# A nanobody against a bacterial anti-sigma factor antagonist

The target was a bacterial anti-sigma factor antagonist.

Target sequence: MLDIRLGENGEVVLSGRLDAVQAAKVQGFLDGLAEPRVMDFKELEYISSAGLGVLLKTQKRIAANGALKLINVSKHIGDVFNYSGLDQIFDIELMDT

Starting nanobody, numbered sequentially: QVQLVESGGGSVQAGGSLRLSCVASGDTSNIFSIGWFRQAPGKEREGVAALFLGVGFAYYADSVKGRFTVSLDNAKNTVYLQMNSLKPEDTALYYCAAVVVETDPSGTDLYKRYWGQGTQVTVSA

All structures and binding changes described here were predicted by computation, and none was observed experimentally.

## CDR2 and CDR3 against the target's helices

The first mutant combined F52I and G107L. The binder's Phe52 had rested on target Leu56, Leu86 and Ile89, and Gly107 had made a backbone hydrogen bond to target Tyr46. With these substitutions, predicted binding went down sharply. Ile52 no longer reached Ile89, Leu107 held no lasting contact, and the binder's Gly56 lost its backbone bond to target Lys60. Poorer coverage of the hydrophobic patch probably contributed.

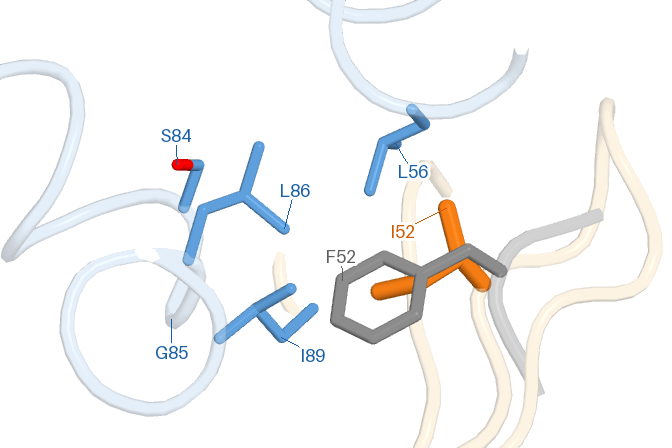
F52I beside target Leu56, Leu86 and Ile89, with the old side chain gray, the new one orange and target residues blue. Only one of the repeated predictions is pictured each time, with dashes for its possible hydrogen bonds; a bond that most other predictions lack is treated as absent in the text.

Y59N and Y111Q replaced two binder tyrosines: Tyr59 had lain against target Gln88 and Ile89, and Tyr111 against target Leu52, Val80, Tyr83 and Ser84. Predicted affinity was severely compromised. The complex could not be modelled reliably, but small amides would plausibly cover these surfaces less well than rings.

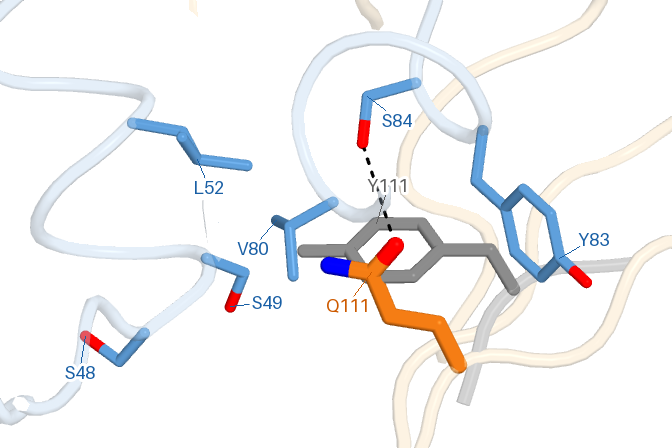
Y111Q near target Leu52, Val80, Tyr83 and Ser84.

Next, F57A accompanied Y59I. The binder's Phe57 had spanned target Leu56, Gln59, Lys60 and Ile89, next to Tyr59. The prediction was a large regression from the running best. Ile59 kept both of the tyrosine's partners, whereas Ala57 made no stable contact and the Gly56 bond disappeared, suggesting that the missing ring at 57 was costly.

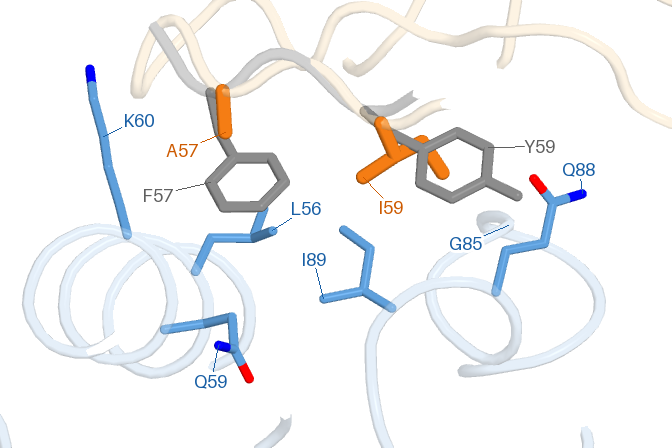
Y59I and F57A near target Leu56, Lys60, Gln88 and Ile89.

F57Y added a hydroxyl to the ring on target Leu56 and Lys60, while Y111D replaced the ring on target Leu52 and Val80. Together they were a major setback for predicted binding. No trustworthy pose emerged; the cost of burying a carboxylate among nonpolar residues was one possible cause.

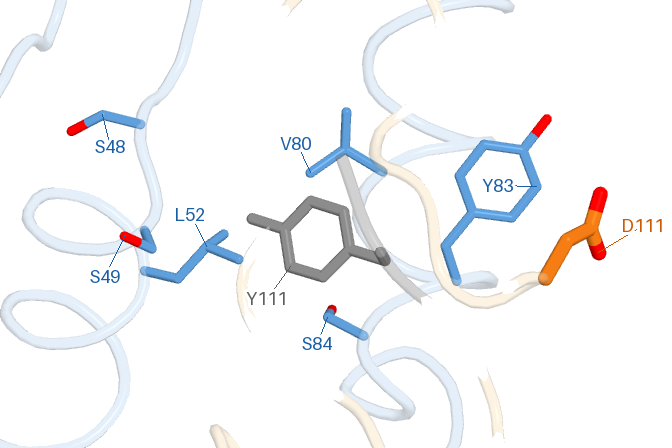
Y111D, laid onto the earlier design's pose, near target Leu52, Val80 and Tyr83.

F57S and Y59S exchanged the two CDR2 rings that shared target Ile89 for serines. For predicted binding, the pair was detrimental. Ser59 hydrogen-bonded to target Gln88, but Ser57 only grazed Leu56 and Lys60, and the binder's Val55 left target Gly53 and Lys57. New polar bonds apparently did not repay the lost packing.

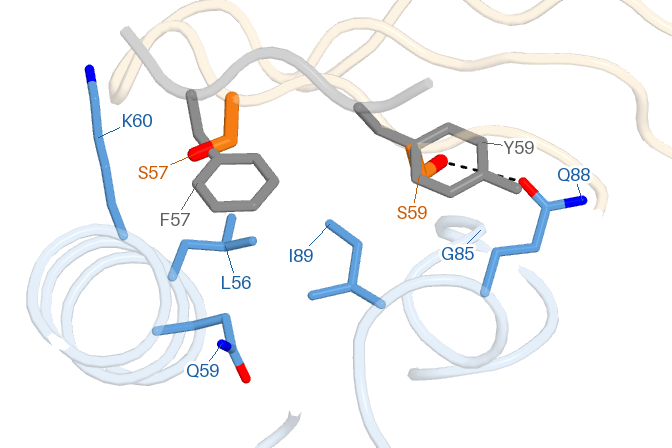
F57S and Y59S near target Leu56, Lys60, Gln88 and Ile89.

## The surfaces around target Ser49 and Ser84

V99H and D109S both lay in CDR3. Val99 had brushed target Tyr83 and Ser84, and Asp109 had hydrogen-bonded to both the backbone and side chain of target Ser49. Modelled binding went down. His99 packed on target residues 83 to 85, and Ser109 gained a backbone bond to Tyr46 but lost the bond to Ser49's side chain. That loss, or the accompanying loosening of CDR2, may have outweighed the gains.

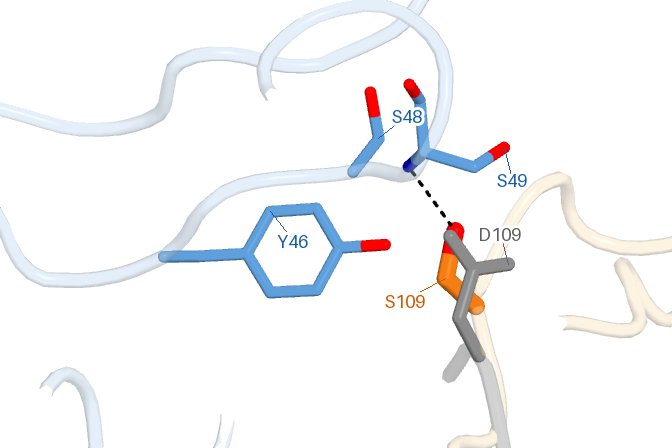
D109S beside target Tyr46, Ser48 and Ser49.

Another mutant carried F32M, Y59H, V99N and G107V. In CDR1, Phe32 had covered target Leu52, Ser84 and Leu86; the other positions had met target Gln88 and Ile89, Tyr83 and Ser84, and Tyr46, respectively. Expected affinity was badly compromised. His59 and Asn99 kept their predecessors' partners, but Met32 missed Leu86 and Val107 lost the Tyr46 bond, making these two the likelier causes.

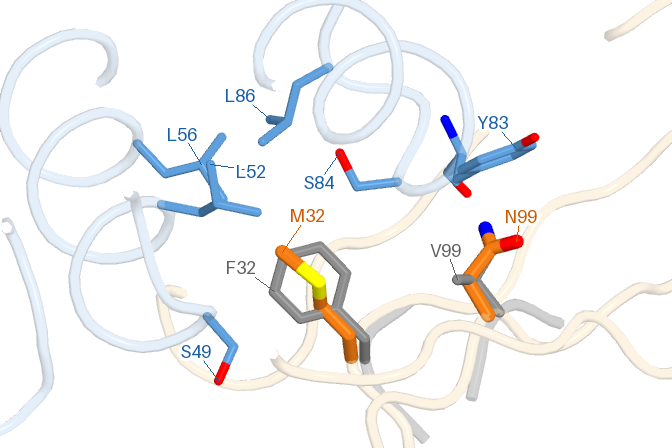
F32M and V99N near target Leu52, Tyr83, Ser84 and Leu86.

S33F enlarged a binder serine that had only skimmed target Ser84, and F57Y again altered the ring on target Leu56 and Lys60. The model gave a steep regression from the running best. Without a dependable pose, contacts could not explain it, although a phenyl ring at 33 may have lacked room.

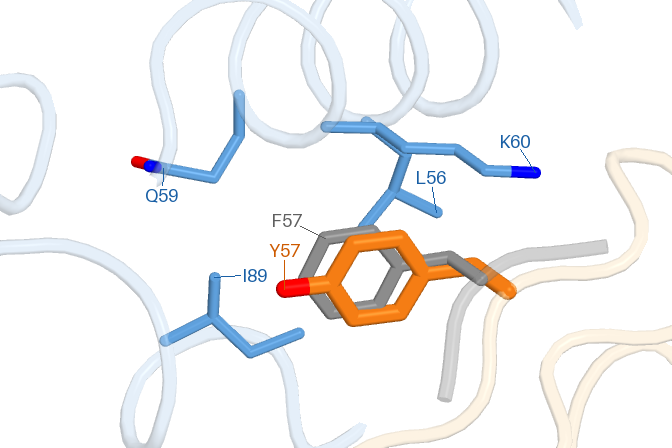
F57Y near target Leu56, Gln59, Lys60 and Ile89.

## The edges of CDR2 and the ring at position 111

V55Q came with Y59D. The binder's Val55 had sat on target Gly53, Leu56 and Lys57, and Tyr59 on Gln88 and Ile89. The pair was a roughly neutral change for predicted binding, so the starting design remained the running best. Gln55 kept Gly53 and Leu56 and made a backbone bond to Lys60, while Asp59 touched only Ile89. Both positions seemed to tolerate polar groups, unless a gain masked a loss.

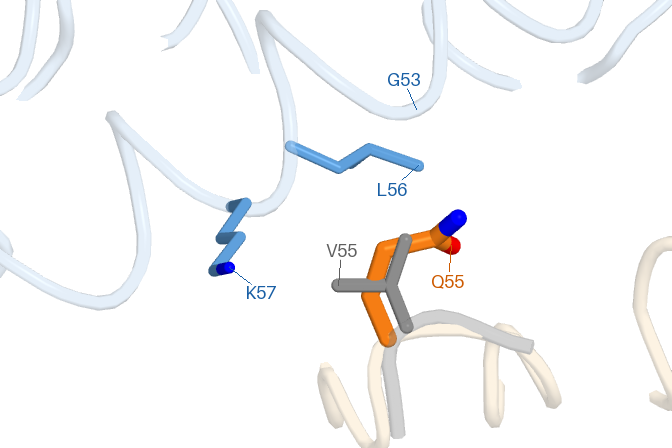
V55Q beside target Gly53, Leu56 and Lys57.

Y59A and Y111E removed the binder's rings from target Ile89 and from the Leu52, Val80 and Tyr83 patch. In the model, this was highly detrimental to binding. The binder's placement was uncertain, as it had been with glutamine or aspartate at 111, consistent with that site needing a nonpolar partner.

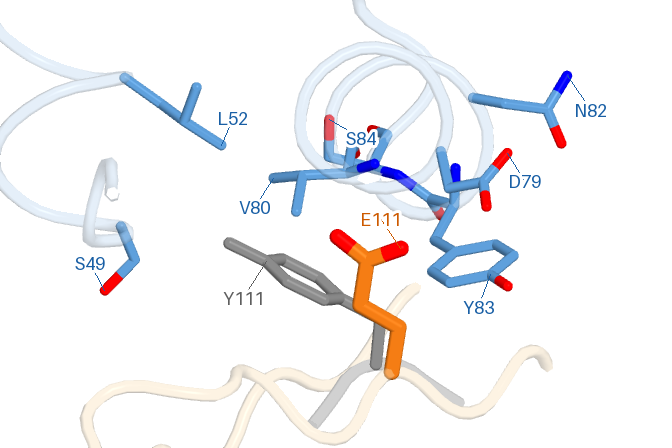
Y111E, laid onto the earlier design's pose, near target Leu52, Val80 and Tyr83.

Y59F and Y111R changed the same tyrosines, facing the same target surfaces. Predicted binding fell a long way. Phe59 preserved its contacts, but Arg111 retained only Val80 and Tyr83, and the binder's Phe32 slipped off target Leu86. A flexible, charged chain was probably a poor replacement for the ring.

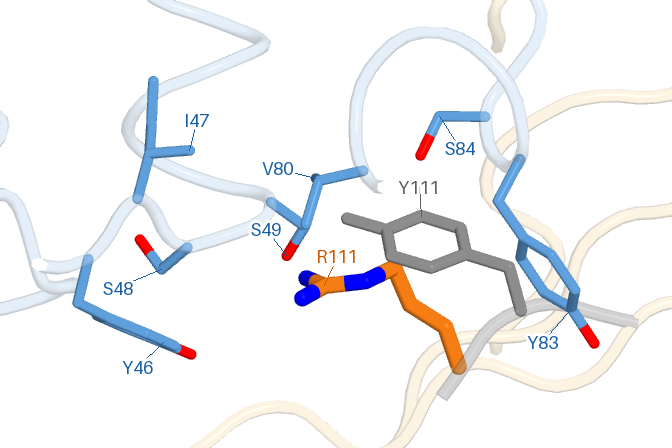
Y111R near target Val80, Tyr83 and Ser84.

## The target's Tyr46–Ser49 segment and the neighboring ring contacts

F32L, F52Y, F57Q and D109E were tried together. The three binder phenylalanines had collectively covered target Leu52, Leu56, Leu86 and Ile89, and Asp109 had bonded to Ser49. Computed affinity was compromised. Tyr52 and Glu109 kept their contacts and added hydrogen bonds, but Leu32 made only glancing contact and Gln57 held just Lys60. The loss of two rings probably dominated.

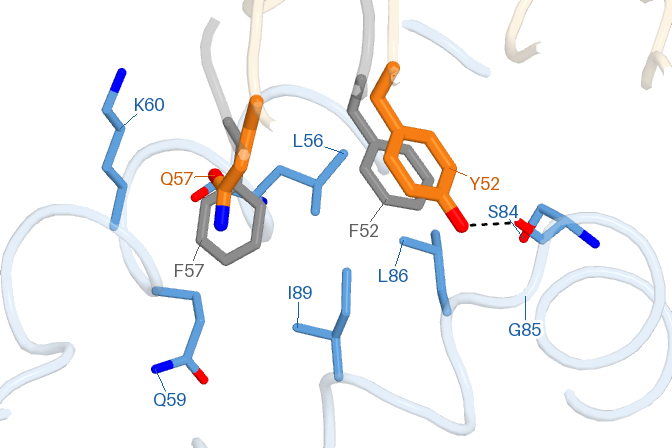
F52Y and F57Q near target Leu56, Lys60, Ser84 and Ile89.

Y59H was then paired with D109E, replacing the binder's tyrosine on target Gln88 and Ile89 and its aspartate on Ser49. The prediction was an improvement on the running best, and both substitutions were carried forward. His59 bonded to the Gln88 backbone while staying on Ile89. Glu109, one methylene longer, kept both Ser49 bonds and also packed on Ser48 and Ser49. Either could have supplied the gain.

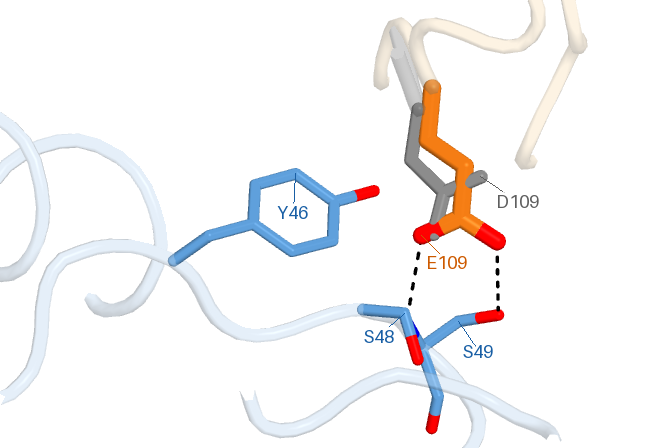
D109E beside target Tyr46, Ser48 and Ser49.

On that background came H59Y, V99S, T108R and Y111F. The binder's His59 had bonded to target Gln88, Val99 had brushed Tyr83 and Ser84, Thr108 had had no regular partner, and Tyr111 had covered the Leu52 patch. The set improved predicted binding and became the running best. Tyr59 regained its original packing, Ser99 bonded to the Tyr83 backbone, and Phe111 added Ser49 to the tyrosine's contacts. Arg108 lay on Tyr46, though near the like-charged target Arg17. The ring at 111 apparently did not need its hydroxyl, but no substitution could be credited alone.

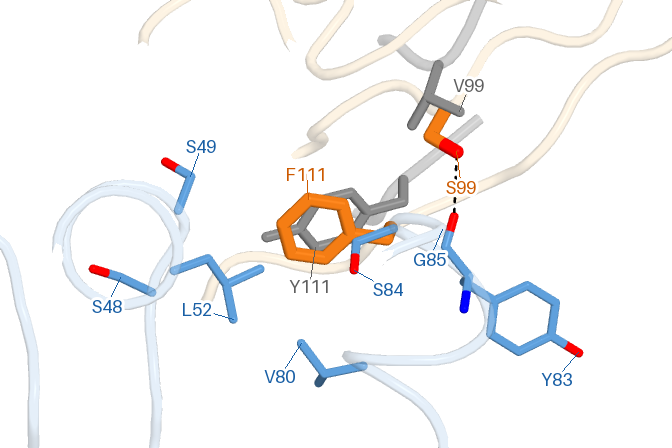
Y111F and V99S near target Leu52, Val80, Tyr83 and Ser84.

## CDR1 and CDR2 around target Leu56

F57Y was now combined with L110F. The binder's Phe57 had spanned target Leu56, Gln59, Lys60 and Ile89, while Leu110 had made no persistent contact. The pair was beneficial for predicted binding and was kept. Tyr57 held the same partners and Phe110 stayed off the target; elsewhere, binder Val55 made a backbone bond to target Lys60 and binder Val101 regained target Ser49. The substituted residues' own contacts did not explain the gain. Still, the earlier losses with F57Y now seemed more likely due to Y111D and S33F.

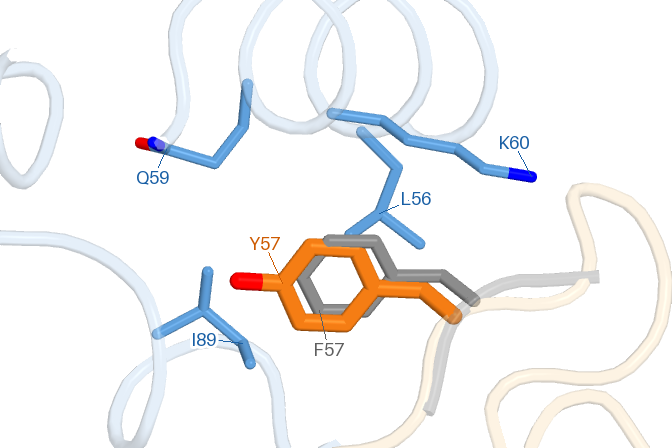
F57Y against target Leu56, Gln59, Lys60 and Ile89.

F32L and F52Y were applied to this running best, in which Phe32 touched target Ser49, Leu52, Ser84 and Leu86, and Phe52 touched target Leu56, Gly85, Leu86 and Ile89. Predicted binding went down. Tyr52 kept its packing and bonded to the Gly85 backbone, but Leu32 reached only Ser84. Leucine probably filled this site too poorly, although a cost of burying the new hydroxyl could not be excluded.

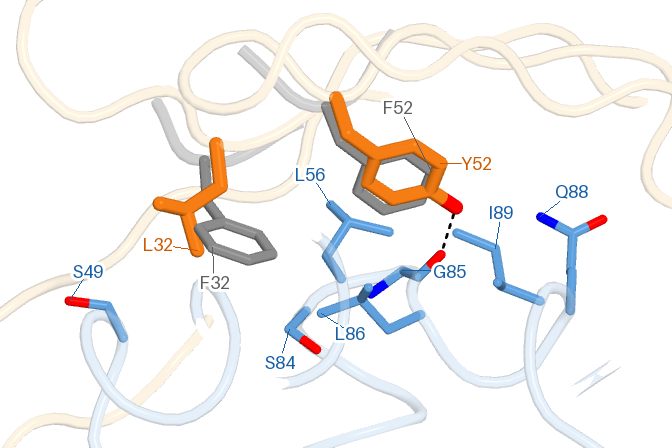
F52Y and F32L near target Leu56, Ser84, Gly85 and Leu86.

F32V and Y59N shrank the binder's rings on target Leu52 and Leu86 and on target Gln88 and Ile89. Modelled affinity was heavily compromised. Val32 lost all steady contact and Asn59 kept only Ile89. Since Asp59 had done likewise in a neutral mutant, the vacancy at 32 was the likelier cause.

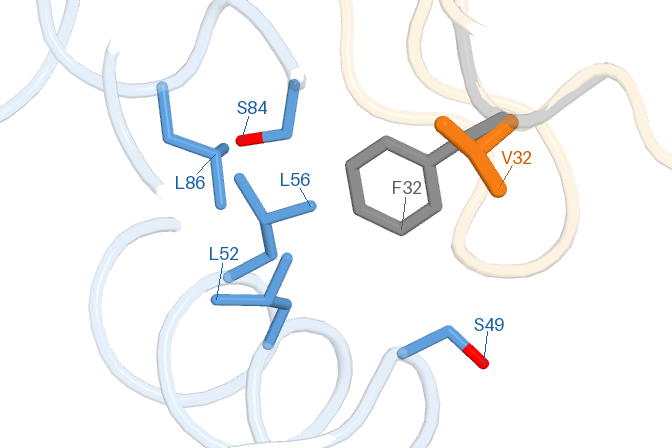
F32V near target Ser49, Leu52, Ser84 and Leu86.

Y57N and Y59Q put amides in place of the binder's tyrosines on target Leu56, Gln59, Lys60, Gln88 and Ile89. The predicted result was a regression from the running best. The new residues bonded to the backbones of Leu56 and Gln88, respectively, but Asn57 packed only on Lys60, and binder Val55 left target Gly53 and Lys57. Again, hydrogen bonds seemed unable to replace a ring at 57.

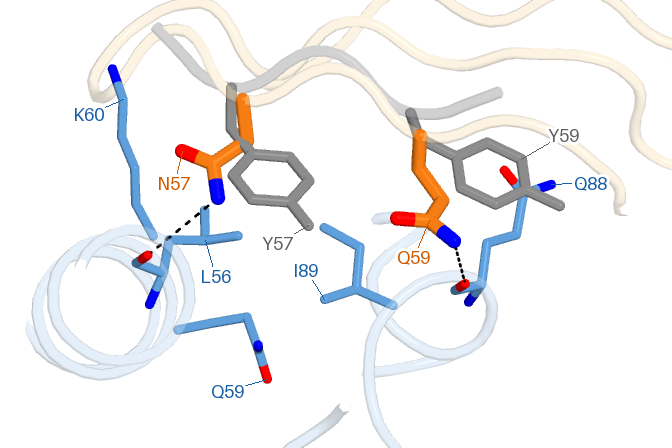
Y57N and Y59Q near target Leu56, Lys60, Gln88 and Ile89.

## What the target wants from a binder

The best design carried F57Y, V99S, T108R, D109E, L110F and Y111F. It was predicted to bind far better than the start, with a confidently modelled interface.

Its sequence: QVQLVESGGGSVQAGGSLRLSCVASGDTSNIFSIGWFRQAPGKEREGVAALFLGVGYAYYADSVKGRFTVSLDNAKNTVYLQMNSLKPEDTALYYCAASVVETDPSGREFFKRYWGQGTQVTVSA

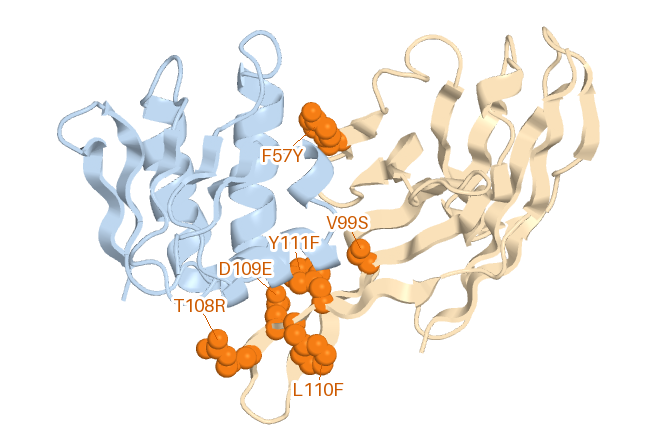
The whole final complex, with the target pale blue, the binder pale orange and side chains differing from the start as orange spheres.

The predictions favored aromatic rings at binder positions 32, 52, 57 and 111, covering the target's hydrophobic surface of Leu52, Leu56, Val80, Tyr83, Leu86 and Ile89. Phenylalanine suited 32 and 52, and either phenylalanine or tyrosine served at 57 and 111. Around this core they favored hydrogen bonding, with glutamate at 109 for target Ser49 and serines at 33 and 99 for the backbone of target Ser84 and Tyr83. Positions 55 and 59 appeared more permissive.

Because substitutions always came in groups, these preferences remained inferences. The predictions argued against smaller aliphatic residues at 32 or 52, small or polar replacements for the ring at 57, and charges or amides at 111. More tentatively, they disfavored bulk at 33 and replacing Gly107, whose backbone bonded to target Tyr46 in the starting design.